Designing a minibinder for a Nitrososphaerota response regulator

Between a lysine and a phenylalanine, a loop of the target presents the nonpolar ring of a proline. The target is a response regulator from Nitrososphaerota, possibly just one domain of it. All structures here are computed, and each verdict on binding is a prediction from the modeled interface, not a measurement.

Target sequence: MINSRILLVDDDIQFLEATEYMLRYENYDVITAKNGEEAIKKYKESKPDIVLMDLKMPVMNGYEAFFKIKKENPDAKIVFTSAYTINNEEFEKAKKTGLFGLLTKPFDLNELNSIIESKN

Starting binder: DDELFEKLLKRIKKLIEEFSDDDEFLRRIGRFLSLSFRAWYKEAQEDNDDEKIEKKFESWLRRVRRILRRDRRRVRRRRRRRR

Folding the sequences together gives this model.
Amino acid sequence: MINSRILLVDDDIQFLEATEYMLRYENYDVITAKNGEEAIKKYKESKPDIVLMDLKMPVMNGYEAFFKIKKENPDAKIVFTSAYTINNEEFEKAKKTGLFGLLTKPFDLNELNSIIESKN
Amino acid sequence: DDELFEKLLKRIKKLIEEFSDDDEFLRRIGRFLSLSFRAWYKEAQEDNDDEKIEKKFESWLRRVRRILRRDRRRVRRRRRRRR
């Protein structure tokens, strides 16, 4: 039995693979995407319980992907992942649009579990 | 050739190995933490000030140590449940 389905989005393939392995060890069902366009497609296909979305990606960055997914799926639970704390206008807009959370790398599985178990 | 990157990476790998040298542990949590450092360092070097980067690294390393302690606790609980 799998706890939750996670769509993990990051353009760093090695980080993506390492994080996928770690999350699967914790019995999460993991789907991966290497950019924002792939994330949108994979979201439609799998309807994950939560999206872990890196912000800095080529082709389509995490903000663009977030807004596109939320537009068609207002209940989507999207958590940004970042190497450090972010405070800018686009982040504030994402929060107003219903960003579910933010995890700083390296993210702690206890923090992730807490976010997944939380309710809006 | 980034001398500071290699210096700090060695400290992370040493810390990880203090917790375990098991192949599964290194593949699972060790690799995740090392690659997370790479992402962090790329952002931190924008300061272009080695001393400032090293100060920030100490805070970041404390977070890594906490994650490692929590992982060890989770692994121990998992092993008890396999009986």

The 83-residue binder lays its second and third helices against that proline, the target's Pro106, and neighboring helices. Each round edits the running best, initially the starting binder. Edited residues always belong to the binder.

Round 1. Q: With aspartate in place of Glu24, alanine in place of Ser36 and tyrosine in place of Arg78, is predicted affinity enhanced? A: No, greatly diminished. Glu24 and Arg78 originally rest on the target's Tyr25, Arg78 pairs with its Glu26, and Ser36 touches its Pro106. The variant has no reliable placement, so no single edit can be blamed.

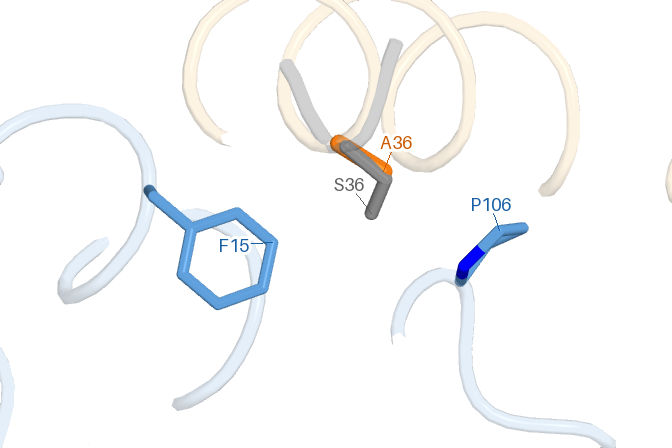
Alanine in place of Ser36 near target Phe15 and Pro106, with the old side chain gray, the new one orange and target residues blue. In every panel, a dashed line is a polar contact in that particular model; the text follows the consensus of the predictions, so the two can differ.

Round 2. Q: Do phenylalanine in place of Trp40, leucine in place of Arg70 and lysine in place of Arg74 weaken or strengthen the modeled association? A: They weaken it greatly, leaving the binding geometry uncertain. Trp40 only grazes the target's Ala83, but the arginines form salt bridges with its Asp108 and Glu26. Leucine cannot pair with an acid and lysine has less reach, either of which may matter.

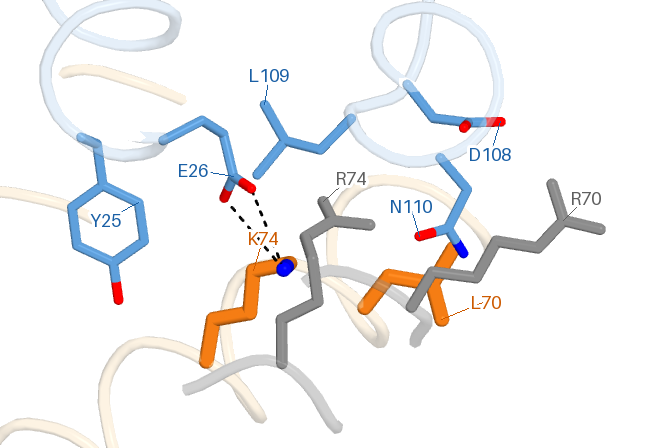
Leucine in place of Arg70 and lysine in place of Arg74, with target Glu26 and Asp108.

Round 3. Q: Is the predicted effect of tyrosine in place of Phe32, isoleucine in place of Ser36 and tyrosine in place of Arg78 enhancing, neutral or detrimental? A: Strongly detrimental, again without a dependable pose. Phe32 nestles among the target's Phe15, Thr19, Met22, Pro106 and Phe107. Extra bulk there or at position 36 could crowd the interface, and tyrosine lacks Arg78's charge, but these possibilities remain unseparated.

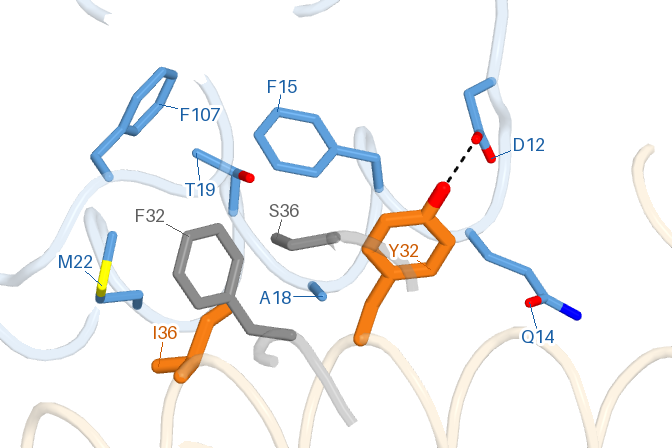
Tyrosine in place of Phe32 and isoleucine in place of Ser36, with target Phe15, Met22 and Phe107.

Round 4. Q: Does glutamine in place of Ala39 enhance predicted affinity? A: Yes, and this becomes the running best. Alanine, on the second helix, scarcely reaches the target's Ala83 and Lys105. Glutamine hydrogen-bonds to target Asp10, Asp12 and Lys105 and leans on Phe15. Its amide both donates and accepts hydrogen bonds, which probably suits this patch of mixed charge.

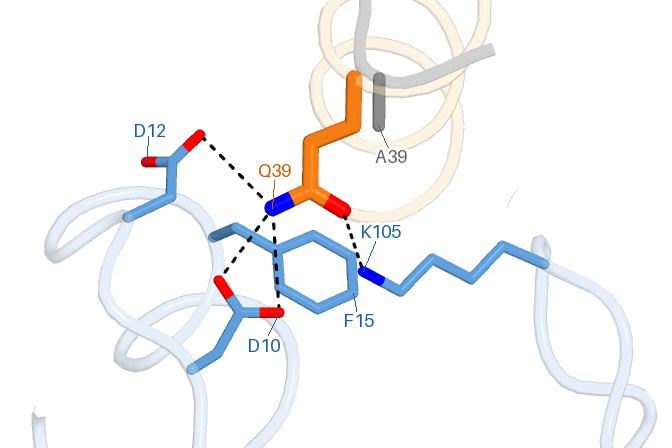
Glutamine in place of Ala39, with target Asp10, Asp12, Phe15 and Lys105.

Round 5. Q: Does histidine in place of Arg28 weaken or strengthen the modeled association? A: It weakens it. Arginine stretches across the target's Tyr21, Met22 and Tyr25, whereas histidine reaches only Tyr21. Binder Phe25 picks up target Tyr25 and Leu109, apparently too little compensation in this setting.

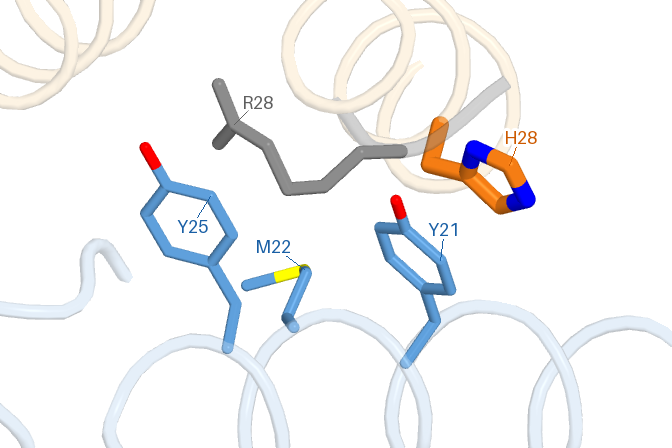
Histidine in place of Arg28, with target Tyr21, Met22 and Tyr25.

Round 6. Q: How does valine in place of Arg31 affect predicted affinity? A: It is strongly detrimental. Arginine lies against the target's Ala18, which valine merely brushes, and binder Arg28 slips off target Met22 and Tyr25. These modest changes do not fully explain so large a drop.

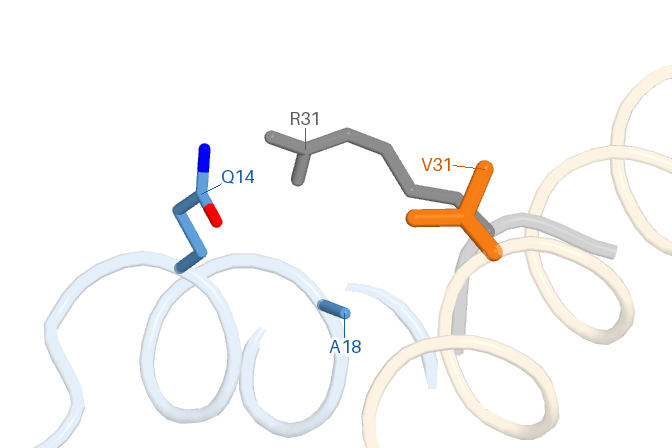
Valine in place of Arg31, with target Gln14 and Ala18.

Round 7. Q: With valine in place of Glu24, methionine in place of Ile29 and leucine in place of Arg74, is predicted affinity enhanced? A: No, greatly diminished. Methionine keeps contact with the target's Met22, but position 24 leaves its Tyr25. Leucine forfeits Arg74's salt bridge to target Glu26, hydrogen bond to Asn110 and contact with Leu109. That loss is a plausible cause, though not isolated.

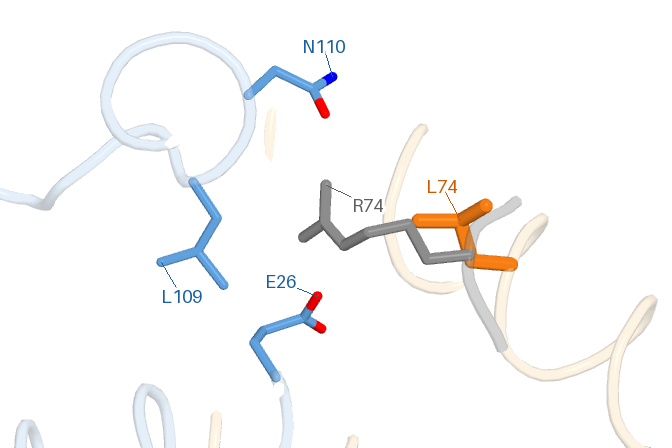
Leucine in place of Arg74, with target Glu26, Leu109 and Asn110.

Round 8. Q: Does glutamate in place of Arg63 weaken or strengthen the modeled association? A: It weakens it greatly. From the third helix, arginine hydrogen-bonds to the backbone of the target's Thr104 and Pro106 and pairs with its Glu111. Glutamate makes no lasting contact, presumably because it cannot donate to backbone carbonyls and is repelled by nearby acids.

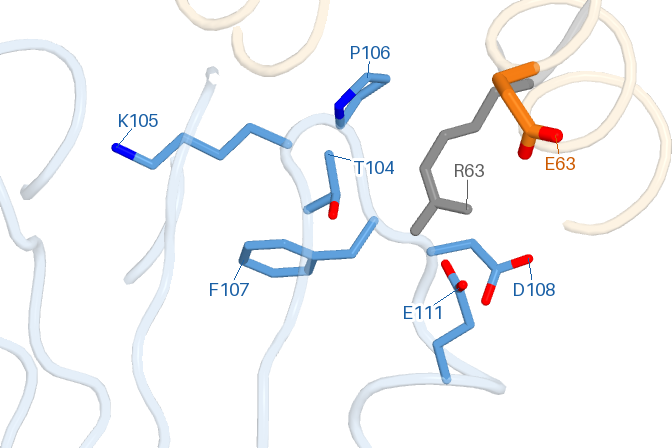
Glutamate in place of Arg63, with target Thr104, Pro106 and Glu111.

Round 9. Q: Is glutamine in place of Arg63 predicted to be enhancing, neutral or detrimental? A: Strongly detrimental. Glutamine only skims the target's Asp108 and Glu111, without arginine's backbone bonds or salt bridge. Since this side chain is uncharged, repulsion cannot be the whole story: the position seems to need arginine's reach and positive, hydrogen-donating tip.

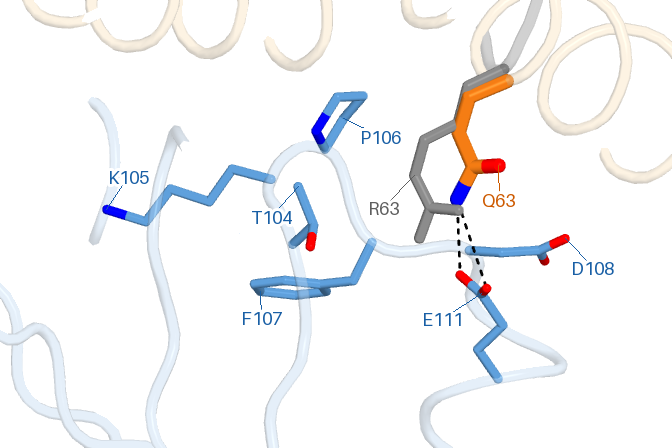
Glutamine in place of Arg63, with target Thr104, Pro106, Asp108 and Glu111.

Round 10. Q: Does proline in place of Arg78 enhance predicted affinity? A: No, it diminishes it. Arginine rests on the target's Tyr25 and pairs with its Glu26, while proline holds on to nothing. Lacking a backbone amide hydrogen, proline may also disturb the end of the third helix.

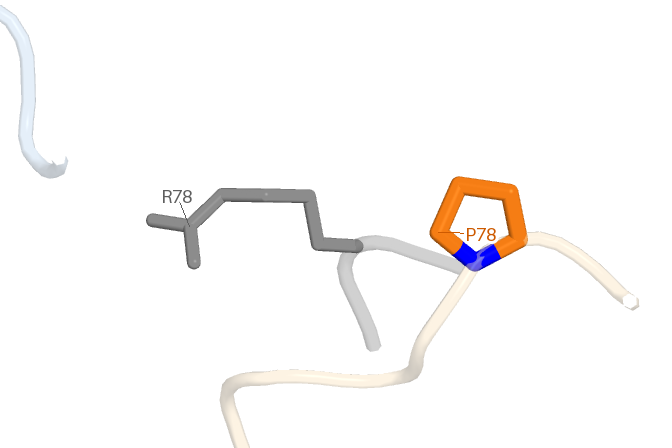
Proline in place of Arg78, with the old binder overlaid on the new pose and no target residue close enough to draw.

Round 11. Q: Do histidine in place of Arg28, histidine in place of Phe32 and valine in place of Leu33 weaken or strengthen the modeled association? A: They strengthen it, and all three join Gln39 in the running best. His32 keeps phenylalanine's neighbors and adds hydrogen bonds to the target's Thr19 and Phe107 backbone. Val33 stays on target Pro106, and His28 touches only Tyr21. Binder Phe25 gains target Tyr21 and Met22, while Gln39 loses its bonds to target Asp10 and Asp12. A ring that both fills the pocket and hydrogen-bonds is an attractive explanation, but credit belongs to the group, especially as His28 alone fares worse.

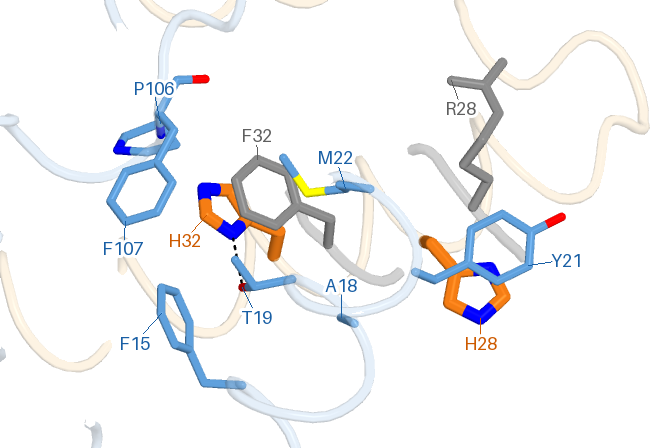
Histidines in place of Arg28 and Phe32, with target Thr19, Tyr21, Met22 and Phe107.

Round 12. Q: What is the predicted effect of arginine in place of Gly30, valine in place of Arg31 and aspartate in place of Glu43? A: Roughly neutral, so the running best stands. Position 30 stays clear of the target, and aspartate retains the salt bridge to target Lys56. Arg31 now scarcely touches the target's Ala18, whereas valine settles against it. Valine's cost in round 6 therefore seems to depend on its surroundings.

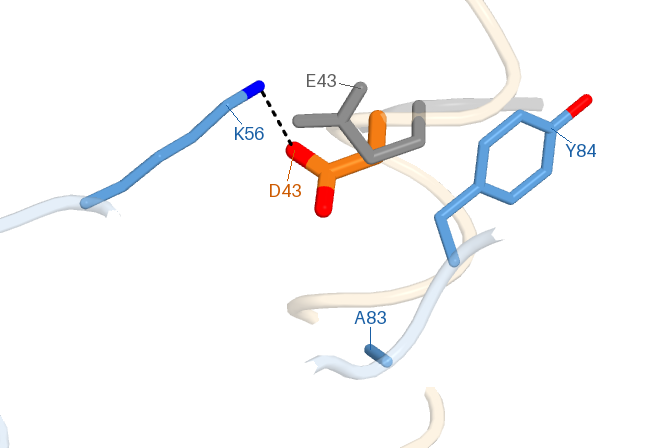
Aspartate in place of Glu43, with target Lys56, Ala83 and Tyr84.

Round 13. Q: With alanine in place of Leu35, aspartate in place of Glu43 and glutamate in place of Asp71, is predicted affinity enhanced? A: No, comparable, and the edits are dropped. Alanine still touches the target's Gln14 and Phe15. Aspartate loses the bridge to target Lys56, while glutamate bonds to the target's Leu109 backbone but approaches its negatively charged Asp108. Gains and losses may cancel.

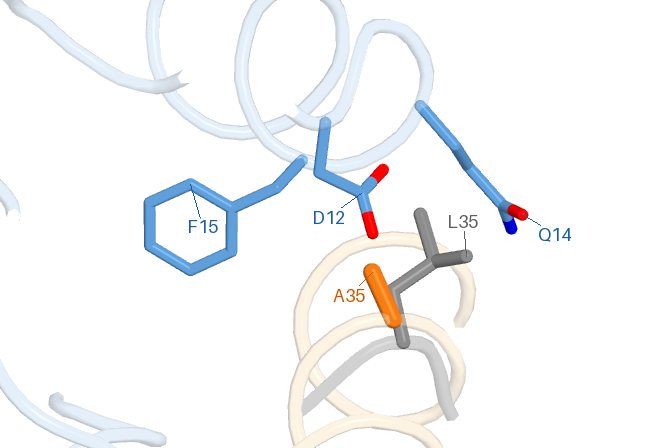
Alanine in place of Leu35, with target Asp12, Gln14 and Phe15.

Round 14. Q: Do proline in place of Ser36, aspartate in place of Glu43 and histidine in place of Arg78 weaken or strengthen the modeled association? A: They weaken it. Proline adds target Phe15 to serine's contacts with Lys105 and Pro106, but may strain the second helix, and binder His32 loses target Pro106. Aspartate releases target Lys56, and histidine reduces the salt bridge with target Glu26 to a hydrogen bond. Each edit's share is unknown.

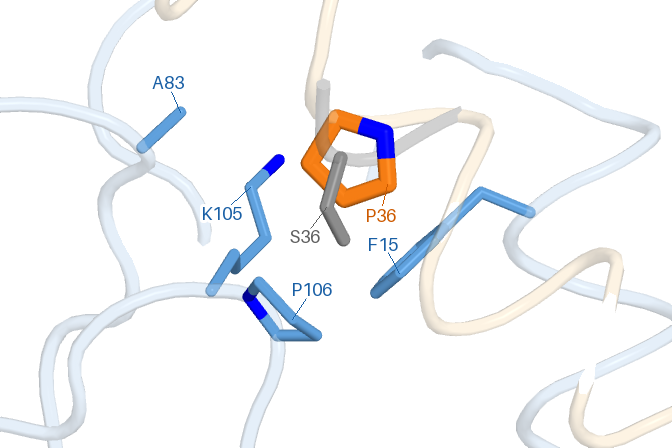
Proline in place of Ser36, with target Phe15, Lys105 and Pro106.

Round 15. Q: Are tyrosine in place of Glu24, phenylalanine in place of Ile29 and tyrosine in place of Asp71 predicted to be enhancing, neutral or detrimental? A: Detrimental. Position 24 moves from target Tyr21 to Tyr25, Phe29 adds target Pro106 to Met22, and Tyr71 engages target Leu109. Yet binder Ile67 loses target Pro106, and binder Arg74 its bond to target Asn110. The bulky rings may be displacing useful contacts.

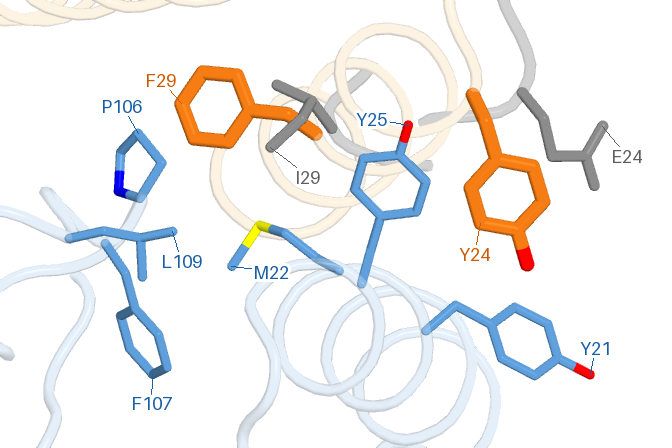
Tyrosine in place of Glu24 and phenylalanine in place of Ile29, with target Tyr21, Met22, Tyr25 and Pro106.

Round 16. Q: Does valine in place of Ile67 enhance predicted affinity? A: No, it diminishes it. Both residues sit on the target's Pro106 and Asp108, and valine even adds Phe107, so the contacts do not explain the result. Isoleucine's extra carbon may simply fill the space better.

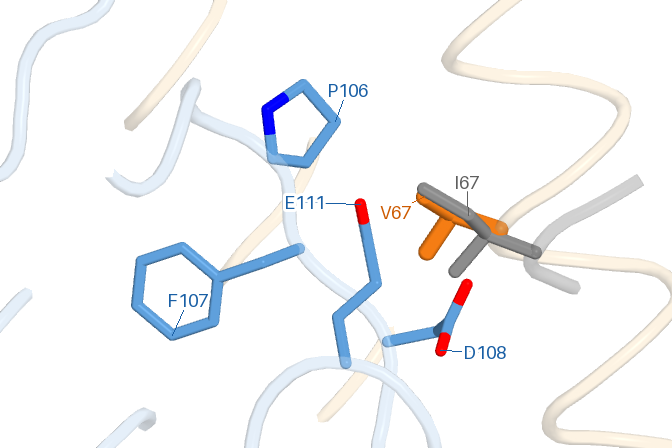
Valine in place of Ile67, with target Pro106, Phe107 and Asp108.

Round 17. Q: Does aspartate in place of Glu43, on its own, weaken or strengthen the modeled association? A: It does neither appreciably, and is not kept. The shorter acid stays on the target's Tyr84 but loses its Lys56, suggesting that this salt bridge contributes little.

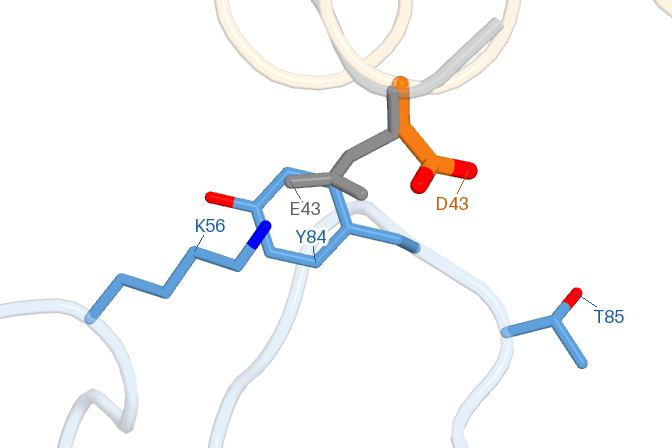
Aspartate in place of Glu43, with target Lys56, Tyr84 and Thr85.

Round 18. Q: How does glutamate in place of Asp71, on its own, affect predicted affinity? A: It is about neutral, and is not kept. Aspartate hardly reaches the target's Leu109, while glutamate lies against it and hydrogen-bonds to its backbone. Repulsion from target Asp108 may offset that gain.

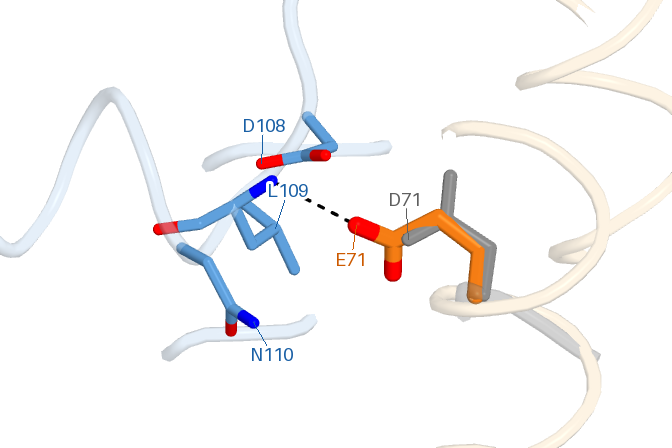
Glutamate in place of Asp71, with target Asp108, Leu109 and Asn110.

Round 19. Q: With tyrosine in place of Phe25, alanine in place of Leu35 and valine in place of Ile67, is predicted affinity enhanced? A: No, diminished. The new tyrosine keeps the target's Tyr21, Met22 and Tyr25 but loses its Leu109, and alanine keeps target Phe15 but loses Gln14. Val67, with the same contacts as in round 16, is unfavorable alone and could account for the decline.

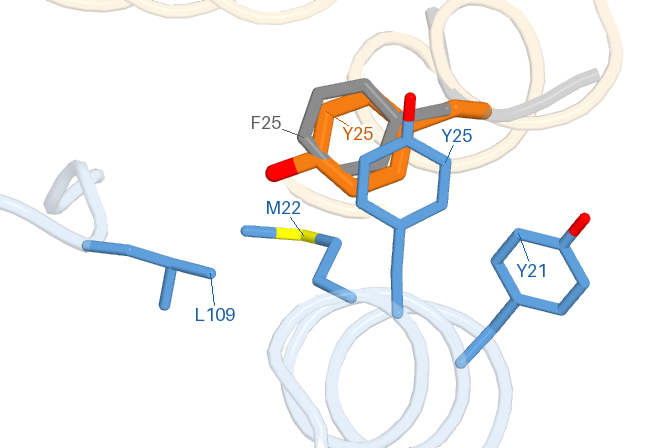
Tyrosine in place of Phe25, with target Tyr21, Met22, Tyr25 and Leu109.

The overall best is the round 11 design, carrying His28, His32, Val33 and Gln39. It has a confidently modeled interface and is predicted to bind far better than the start.

Final binder: DDELFEKLLKRIKKLIEEFSDDDEFLRHIGRHVSLSFRQWYKEAQEDNDDEKIEKKFESWLRRVRRILRRDRRRVRRRRRRRR

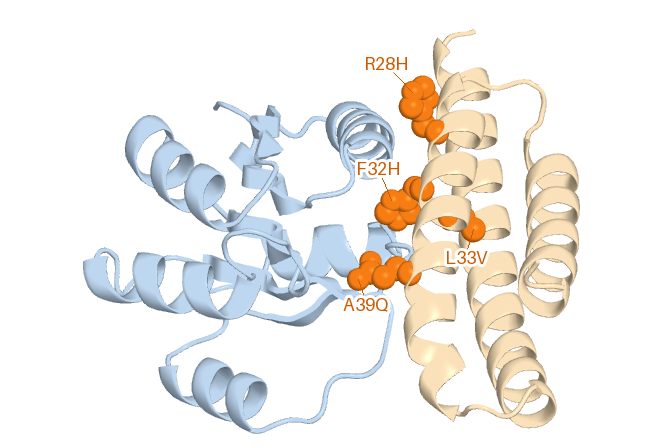
The final complex, with the target pale blue, the binder pale orange and side chains changed from the start as orange spheres.

What does this target want? The predictions favor a nonpolar core with well-placed polar partners. Binder Val33, Trp60, Val64 and Ile67 cover the target's Pro106, with isoleucine preferred to valine at 67, while binder Phe25 lies on the target's Tyr21, Met22, Tyr25 and Leu109. The pocket beside target Thr19 and Phe107 takes a hydrogen-bonding histidine at binder position 32, though that is supported only together with His28 and Val33. Single edits favor glutamine over alanine at binder position 39, near target Lys105, and arginine at 63, against the target's loop backbone. Binder arginines at 70, 74 and 78 complement target Asp108 and Glu26, although the evidence for 70 and 74 comes only from combined edits.

Either acid serves at binder positions 43 and 71. The predictions argue against replacing the interface arginines of the third helix, introducing proline into the binding helices, or adding several bulky rings at once merely to gain contacts.